Nanobody variants against a Pseudomonadota toxin

The nanobody covers a patch of a Pseudomonadota toxin made of an aromatic, proline-containing loop, the neighbouring strands and the start of a helix.

Target sequence: MPYTLSKKAEQDLISIFVDGAQQFGEMQARKYHSELKMVFELLAENPLANRERVEFFPPIRIHPHKAHLLVYAADVSQGVYFVRILHQREDWRNTTFLGS

Starting nanobody: QVQLQESGGGLVQAGGSLRLSCAASGSISSFDQVGWYRQAPGKEREFVATINSEGRLFYADSVKGRFTISRDNAKNTVYLQMNSLKPEDTAVYYCAVALSSDIYYRTDSLYWGQGTQVTVSS

In silico complex, binder last:
């Protein structure tokens, strides 16, 4: 596999699917789920596309996709490790503001 | 309150080895990320290595292949084995931990040790 998901990222992905199925129907939820997997593969092929954010532990990279932020760490020998899949309106901006 | 105490620093010749230890108050099994940073004089604090609660290892490129991080939850201790040391590795080494609630943390929310000096002579 060109990428790995953390246990929390797996839970995030499940929650996104369940919420999407409830709000938009199962067909749309499956489409978005497949779309996210394609983005995971794209990032695994080009892991340095997003800048490294050293203010986080471990240093991470963030890729926005539609309503979500794909939070990952990149390692040439271990591949891409997705840490979280967060909704864009979560309090990450407040954390960034405090860190600036 | 979490308290961290580093030990194992010292003076070593280039090519040598040191093993750093970080003893934590409270169980490190409740910490998601544990790891090491370093700061050389006149430079910013630099990421060295972490190990998370899932056993996933992360290393800075500058130390990969030379340093090994490990944790011993029974001894409540984090280790950094440093081999093939270079003068560029001279720095104060800090232990850092994040509490178990998320594997995504800002550095300003971490618990830090006081640091241990490592000096590598040429």
């Amino acid at each position: 596999m060109p990428y790995t998901l953390s246990k929390k990222a797996e839970q995030d992905l499940i929650s996104i699917f369940v919420d999407g199925a409830q709000q938009f129907g199962e067909m749309q939820a499956r489409k978005y789920h497949s779309e996210l997997k394609m983005v995971f593969e794209l990032l695994a092929e080009n892991p340095l596309a997003n800048r490294e954010r050293v203010e986080f532990f471990p240093p991470i990279r963030i890729h926005p996709h539609k309503a979500h932020l794909l939070v990952y760490a990149a390692d040439v020998s271990q591949g891409v490790y997705f840490v979280r899949i967060l909704h864009q309106r979560e309090d990450w901006r407040n954390t960034t503001f405090l860190g600036s | 309150q979490v308290q961290l105490q580093e030990s194992g620093g010292g003076l070593v010749q280039a090519g040598g080895s040191l093993r750093l230890s970080c003893a934590a108050s409270g169980s490190i099994s409740s910490f998601d990320q544990v790891g090491w940073y370093r700061q050389a004089p006149g430079k910013e604090r630099e990421f060295v290595a972490t190990i998370n609660s899932e056993g996933r290892l992360f290393y800075a490129d500058s130390v990969k292949g030379r340093f090994t991080i490990s944790r011993d939850n029974a001894k409540n201790t984090v280790y950094l084995q440093m081999n093939s040391l270079k003068p560029e590795d001279t720095a104060v080494y800090y232990c850092a931990v994040a509490l178990s609630s998320d594997i995504y943390y800002r550095t300003d929310s971490l618990y830090w040790g006081q640091g241990t000096q490592v000096t590598v002579s040429s």

Numbering runs sequentially along each chain, without an antibody scheme. Every structure here, and every gain, loss or tie, is a computational estimate rather than a measurement. Each variant makes one change to the incumbent, the best design so far.

Variant 1. Changing binder Leu57 to Thr in CDR2 leaves predicted affinity about level. Leucine's backbone hydrogen-bonds to target Gln78, whereas threonine keeps no steady contact, so that bond appears dispensable.

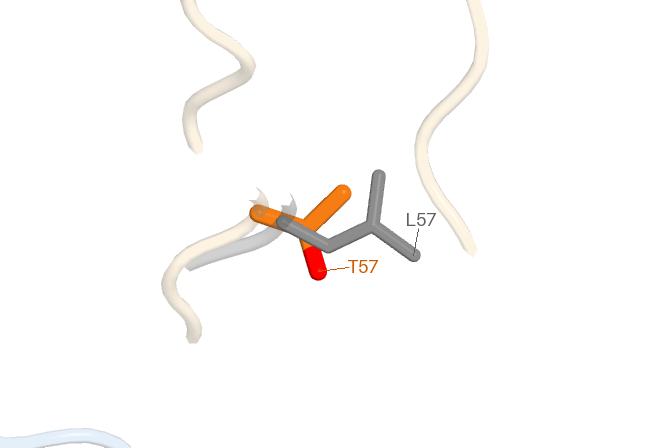
Leu57 to Thr, with the old side chain gray and the new one orange; target residues, blue in the close-ups, are too distant to appear here. Each close-up shows one of several predicted models, with close polar atoms joined by dashes; the text counts only contacts that most of the models share.

Variant 2. With Arg106 to His in CDR3, the prediction is essentially unchanged. Arginine rests against target Phe56, and histidine touches both Phe56 and Glu55. Either side chain seems able to cover this spot.

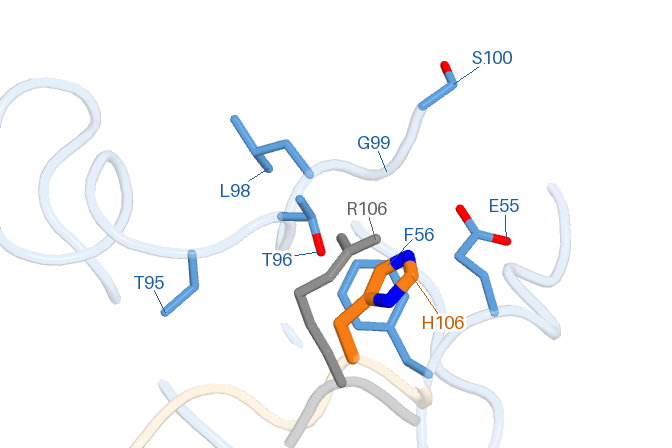
Arg106 to His, with target residues including Glu55 and Phe56.

Variant 3. Tyr104 to Glu in CDR3 ties with the incumbent in the prediction. The tyrosine lies against target Phe56, Ile60, Val71 and Leu86, while glutamate contacts Trp92 instead. Trading so much hydrophobic contact for a charge would ordinarily be costly, and the contacts do not explain the tie.

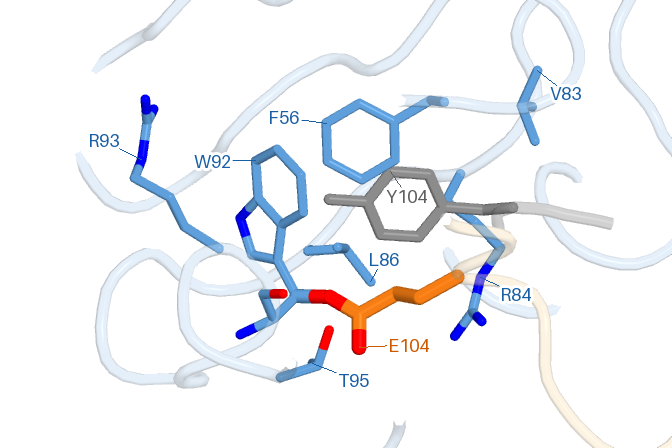
Tyr104 to Glu, with target residues including Phe56, Leu86 and Trp92.

Variant 4. Tyr105 to Trp in CDR3 leaves the modelled interaction about as strong. Both residues form a backbone-to-backbone hydrogen bond with target Phe57, which needs no particular side chain. The larger ring reaches target Val83, but binder Tyr104 loses target Ile60.

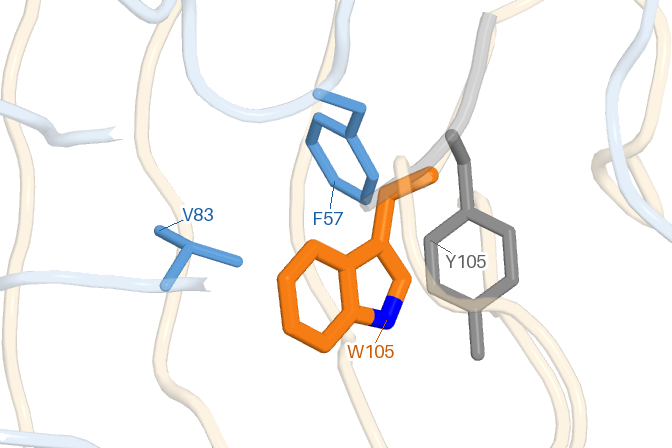
Tyr105 to Trp, with target Phe57 and Val83.

Variant 5. Val34 to Leu in CDR1 makes no clear difference to predicted affinity. Both side chains only graze target Phe57, and nearby contacts rearrange without net benefit.

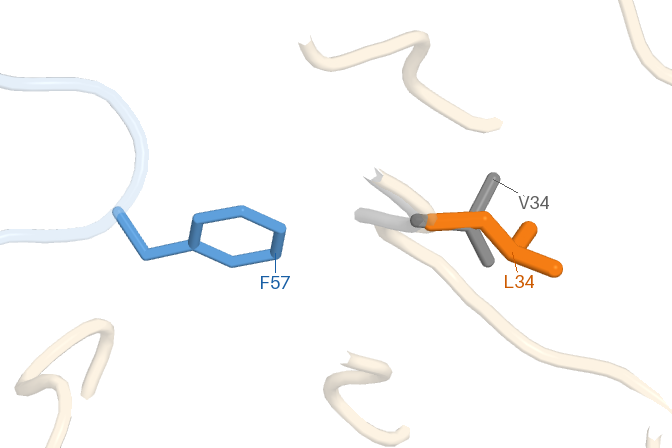
Val34 to Leu, with target Phe57.

Variant 6. Gly35 to Thr in CDR1 comes out behind in the prediction. Glycine sits at the edge of contact with target Phe57. The variant yields no reliable pose, so its contacts cannot be read, but a branched side chain may take space that the target's ring needs.

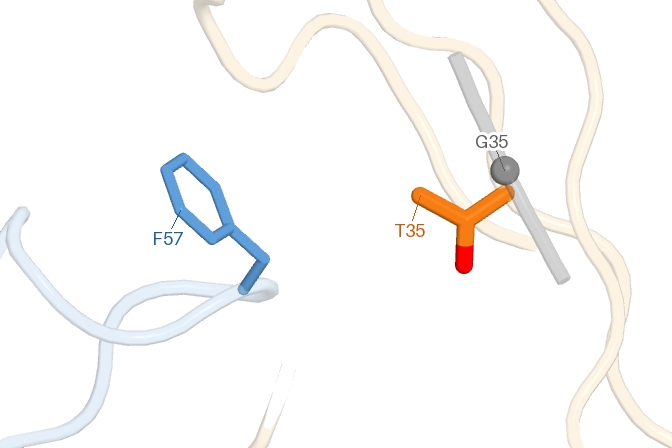
Gly35 to Thr, with target Phe57.

Variant 7. After Leu110 to Gln in CDR3, predicted affinity holds roughly steady. Leucine's contact with target Phe57 disappears, and the polar glutamine finds no lasting partner. A new hydrogen bond from binder Tyr37 to the backbone of target Phe56 may compensate.

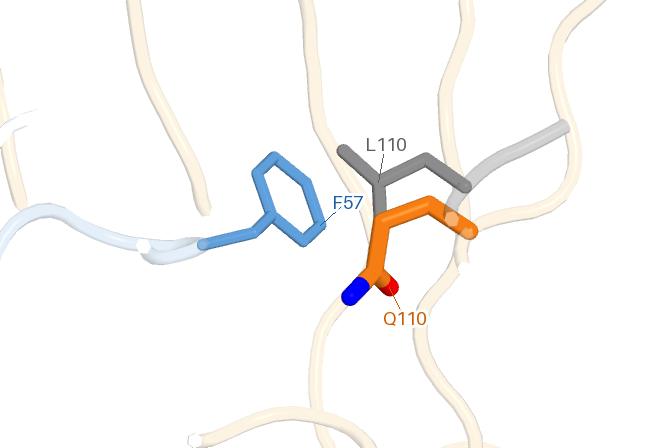
Leu110 to Gln, with target Phe57.

Variant 8. Leu57 to Asn in CDR2 finishes even in the prediction. Asparagine keeps the backbone hydrogen bond to target Gln78. Together with the threonine result, this suggests that the side chain matters little.

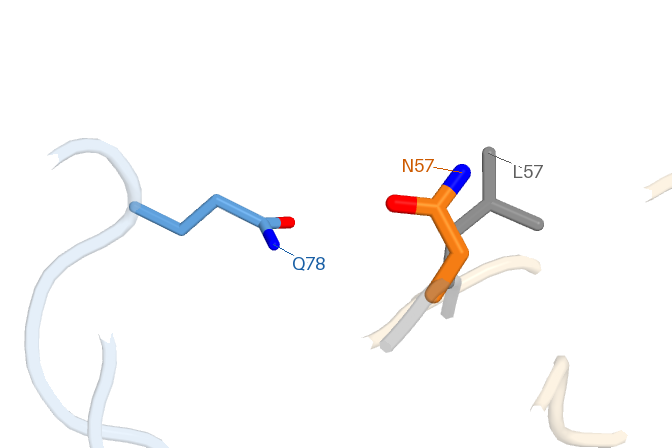
Leu57 to Asn, with target Gln78.

Variant 9. With Ile103 to Gly in CDR3, predicted affinity rises, and this variant becomes the incumbent. Isoleucine leans on target Val83, whereas glycine only brushes Val83 and Pro58. The gains appear next door: binder Tyr104 now contacts target Arg84 and Thr95 and hydrogen-bonds to the backbone of Trp92. Less bulk or more backbone freedom probably lets the loop settle better.

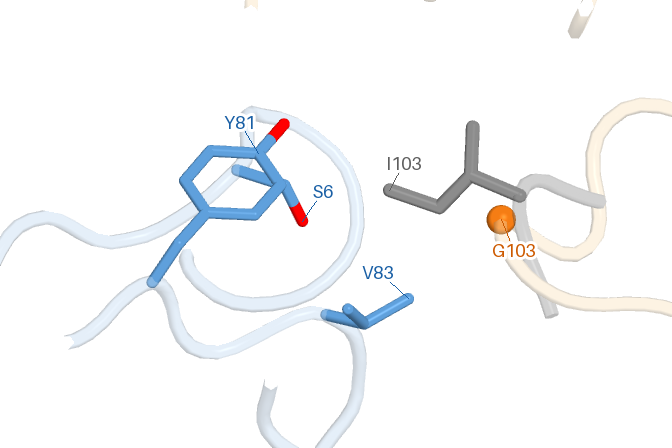
Ile103 to Gly, with target Ser6, Tyr81 and Val83.

Variant 10. Ser100 to Asn in CDR3 leaves the modelled interaction much the same. Serine has no persistent partner, and asparagine hydrogen-bonds to the backbone of target Phe97. Such a bond may do little more than replace one to water.

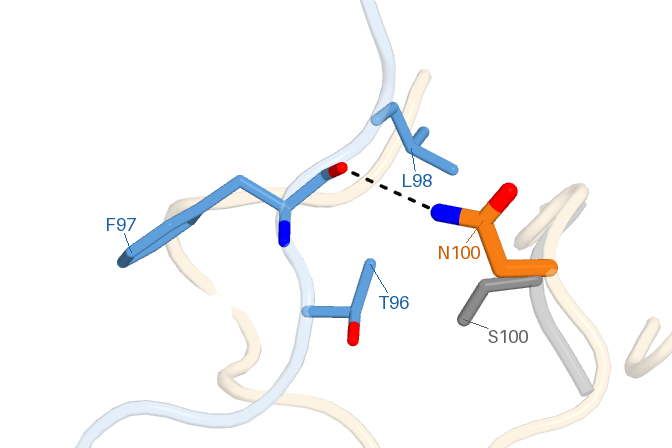
Ser100 to Asn, with target Thr96, Phe97 and Leu98.

Variant 11. For Ser109 to Leu in CDR3, predicted affinity stays about where it is. Serine touches and hydrogen-bonds to target Thr96, while leucine lies against Phe97. A polar contact is exchanged for a hydrophobic one with no evident gain.

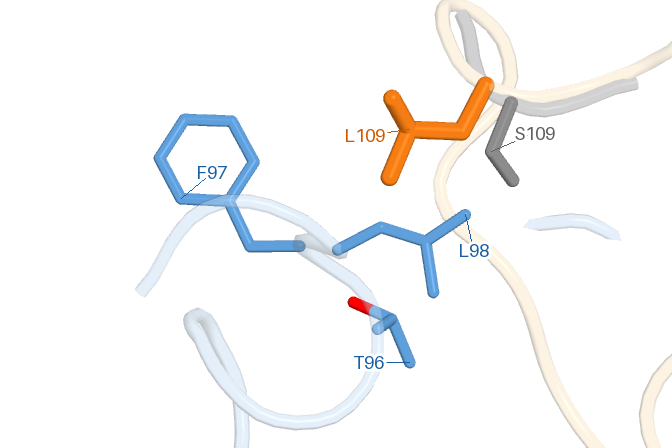
Ser109 to Leu, with target Thr96, Phe97 and Leu98.

Variant 12. Arg56 to His in CDR2 comes out ahead in the prediction and is carried forward. Arginine hydrogen-bonds to target Thr4 and Gln78 and lies against Gln78 and Tyr81; histidine keeps only the Tyr81 contact. Binder Phe58 also shifts from target Pro58 and Tyr81 to Pro59 and Ala74. A compact ring may suit Tyr81 better than a long, flexible chain whose hydrogen bonds must compete with water.

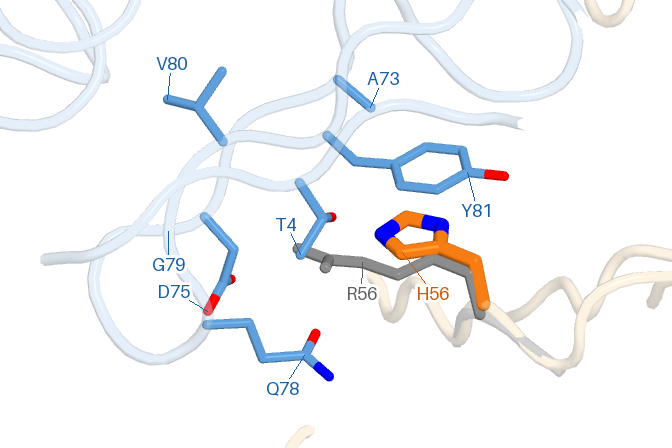
Arg56 to His, with target residues including Thr4, Gln78 and Tyr81.

Variant 13. Leu99 to Phe in CDR3 has no appreciable effect on predicted affinity. Leucine skims target Phe97, and the larger phenylalanine holds no stable contact, so the position seems peripheral.

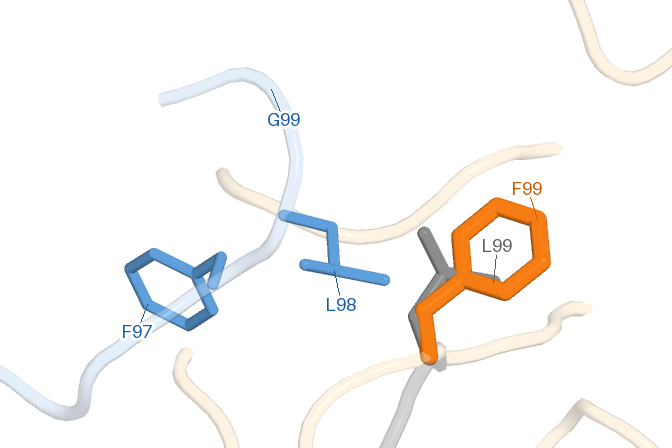
Leu99 to Phe, with target Phe97, Leu98 and Gly99.

Variant 14. On changing Glu54 to Arg in CDR2, predicted affinity falls sharply. Glutamate fits against target Ser6 and Lys7 and hydrogen-bonds to the Lys7 backbone and to Tyr81. Arginine loses those bonds and hardly reaches Lys7 or Tyr81. The site likely wants a hydrogen-bond acceptor, and a positive charge is a poor match for a helix that begins with target Lys7 and Lys8.

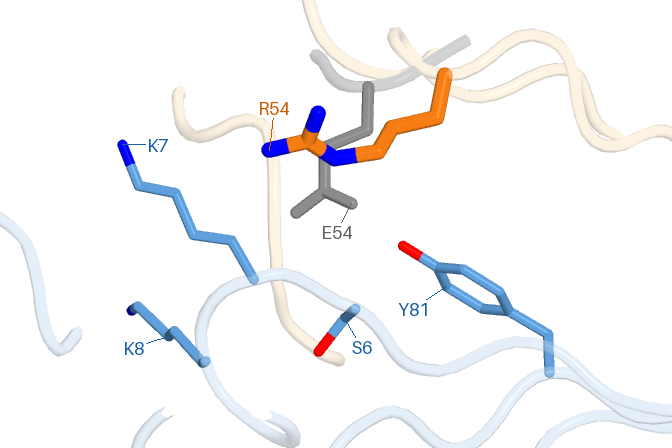
Glu54 to Arg, with target Ser6, Lys7, Lys8 and Tyr81.

Variant 15. Ser109 to Val in CDR3 draws level with the incumbent in the prediction. Serine now only grazes target Phe97 and Leu98, and valine makes no consistent contact. As with leucine, added hydrophobicity brings no clear benefit.

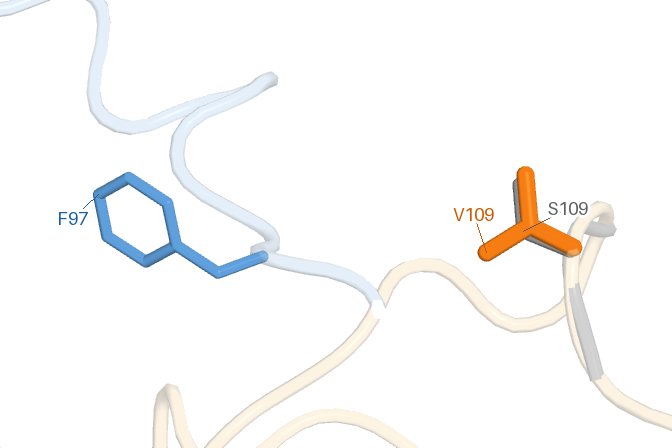
Ser109 to Val, with target Phe97.

Variant 16. The change Ser100 to Gly in CDR3 makes the modelled interaction stronger and gives a new incumbent. Serine scarcely touches target Phe97, and glycine has no steady contact. The only added contact is elsewhere, between binder Lys64 and target Asp75, and does not readily explain the gain. Since asparagine was neutral here, glycine's backbone freedom may be what helps.

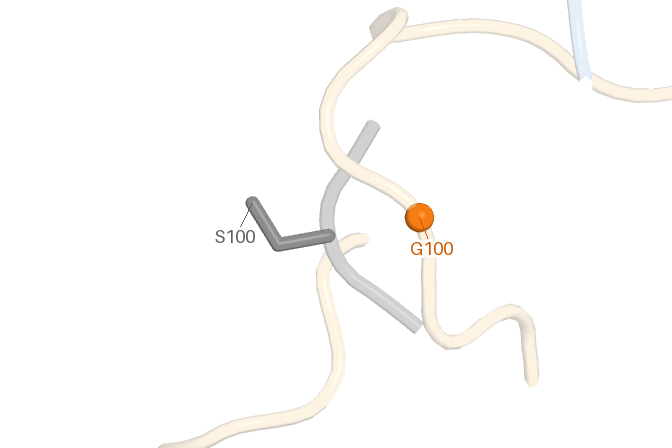
Ser100 to Gly, with no target residue near enough to draw.

Variant 17. With Gly103 to Ile, which restores the starting CDR3 residue, the modelled interaction gets weaker. Isoleucine presses on target Val83 and Arg84, more contact than glycine makes, but binder Asp102 loses its salt bridge and backbone hydrogen bond to Arg84. Again, bulk here seems to hinder the neighbours, and glycine stays.

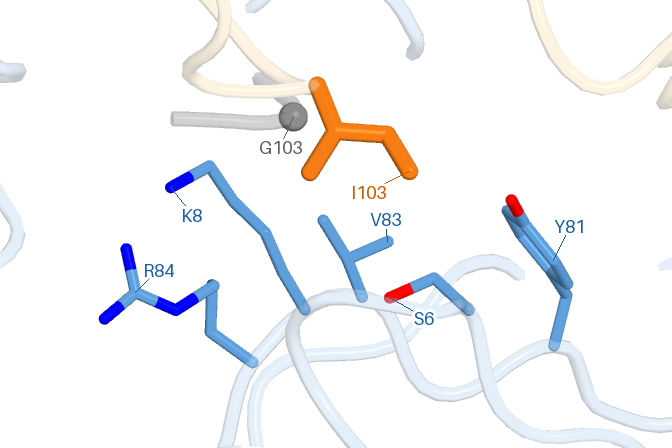
Gly103 to Ile, with target residues including Val83 and Arg84.

Variant 18. Ala96 to Lys, at the base of CDR3, comes out far behind in the prediction. Alanine lightly touches target Phe57, while lysine lies against it. Binder Phe47 loses that ring, and binder Asp102 loses its backbone hydrogen bond to target Arg84. A long, charged side chain probably crowds this hydrophobic pocket and is costly to bury.

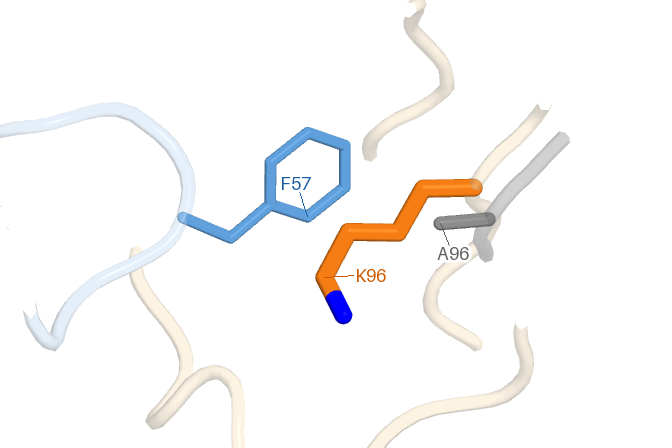
Ala96 to Lys, with target Phe57.

The best design overall is variant 16, which carries Arg56 to His, Ser100 to Gly and Ile103 to Gly. It comes out far ahead of the start in the prediction, with a confidently modelled interface.

Final nanobody: QVQLQESGGGLVQAGGSLRLSCAASGSISSFDQVGWYRQAPGKEREFVATINSEGHLFYADSVKGRFTISRDNAKNTVYLQMNSLKPEDTAVYYCAVALGSDGYYRTDSLYWGQGTQVTVSS

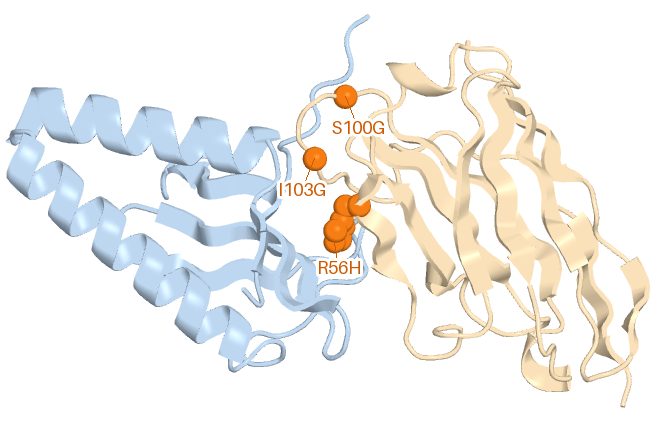
The final complex, with the target pale blue, the binder pale orange and the changed side chains as orange spheres.

The predictions favor a roomy, largely hydrophobic pocket for target Phe57, lined by binder Gln33, Tyr37, Phe47, Thr50 and Leu110, with small residues at binder positions 35 and 96. They favor the hydrogen-bond acceptor Glu54 facing target Lys7 and Tyr81, a compact histidine at binder position 56 beside Tyr81, and glycine at CDR3 positions 100 and 103.

In the final model, binder positions 105 and 107 pair through their backbones with target Phe57 and Glu55. Binder Asp32, Lys64 and Asp102 form salt bridges with target Lys8, Asp75 and Arg84, respectively, though none is changed directly in a variant. Binder Tyr104 makes broad contact, but glutamate is tolerated there in the starting design, so a need for the ring is unproven. The predictions argue against positive charge at binder position 54, bulk at 103, and larger or charged side chains at 35 and 96, and they give no clear reward for the substitutions tried at 57, 99 or 109.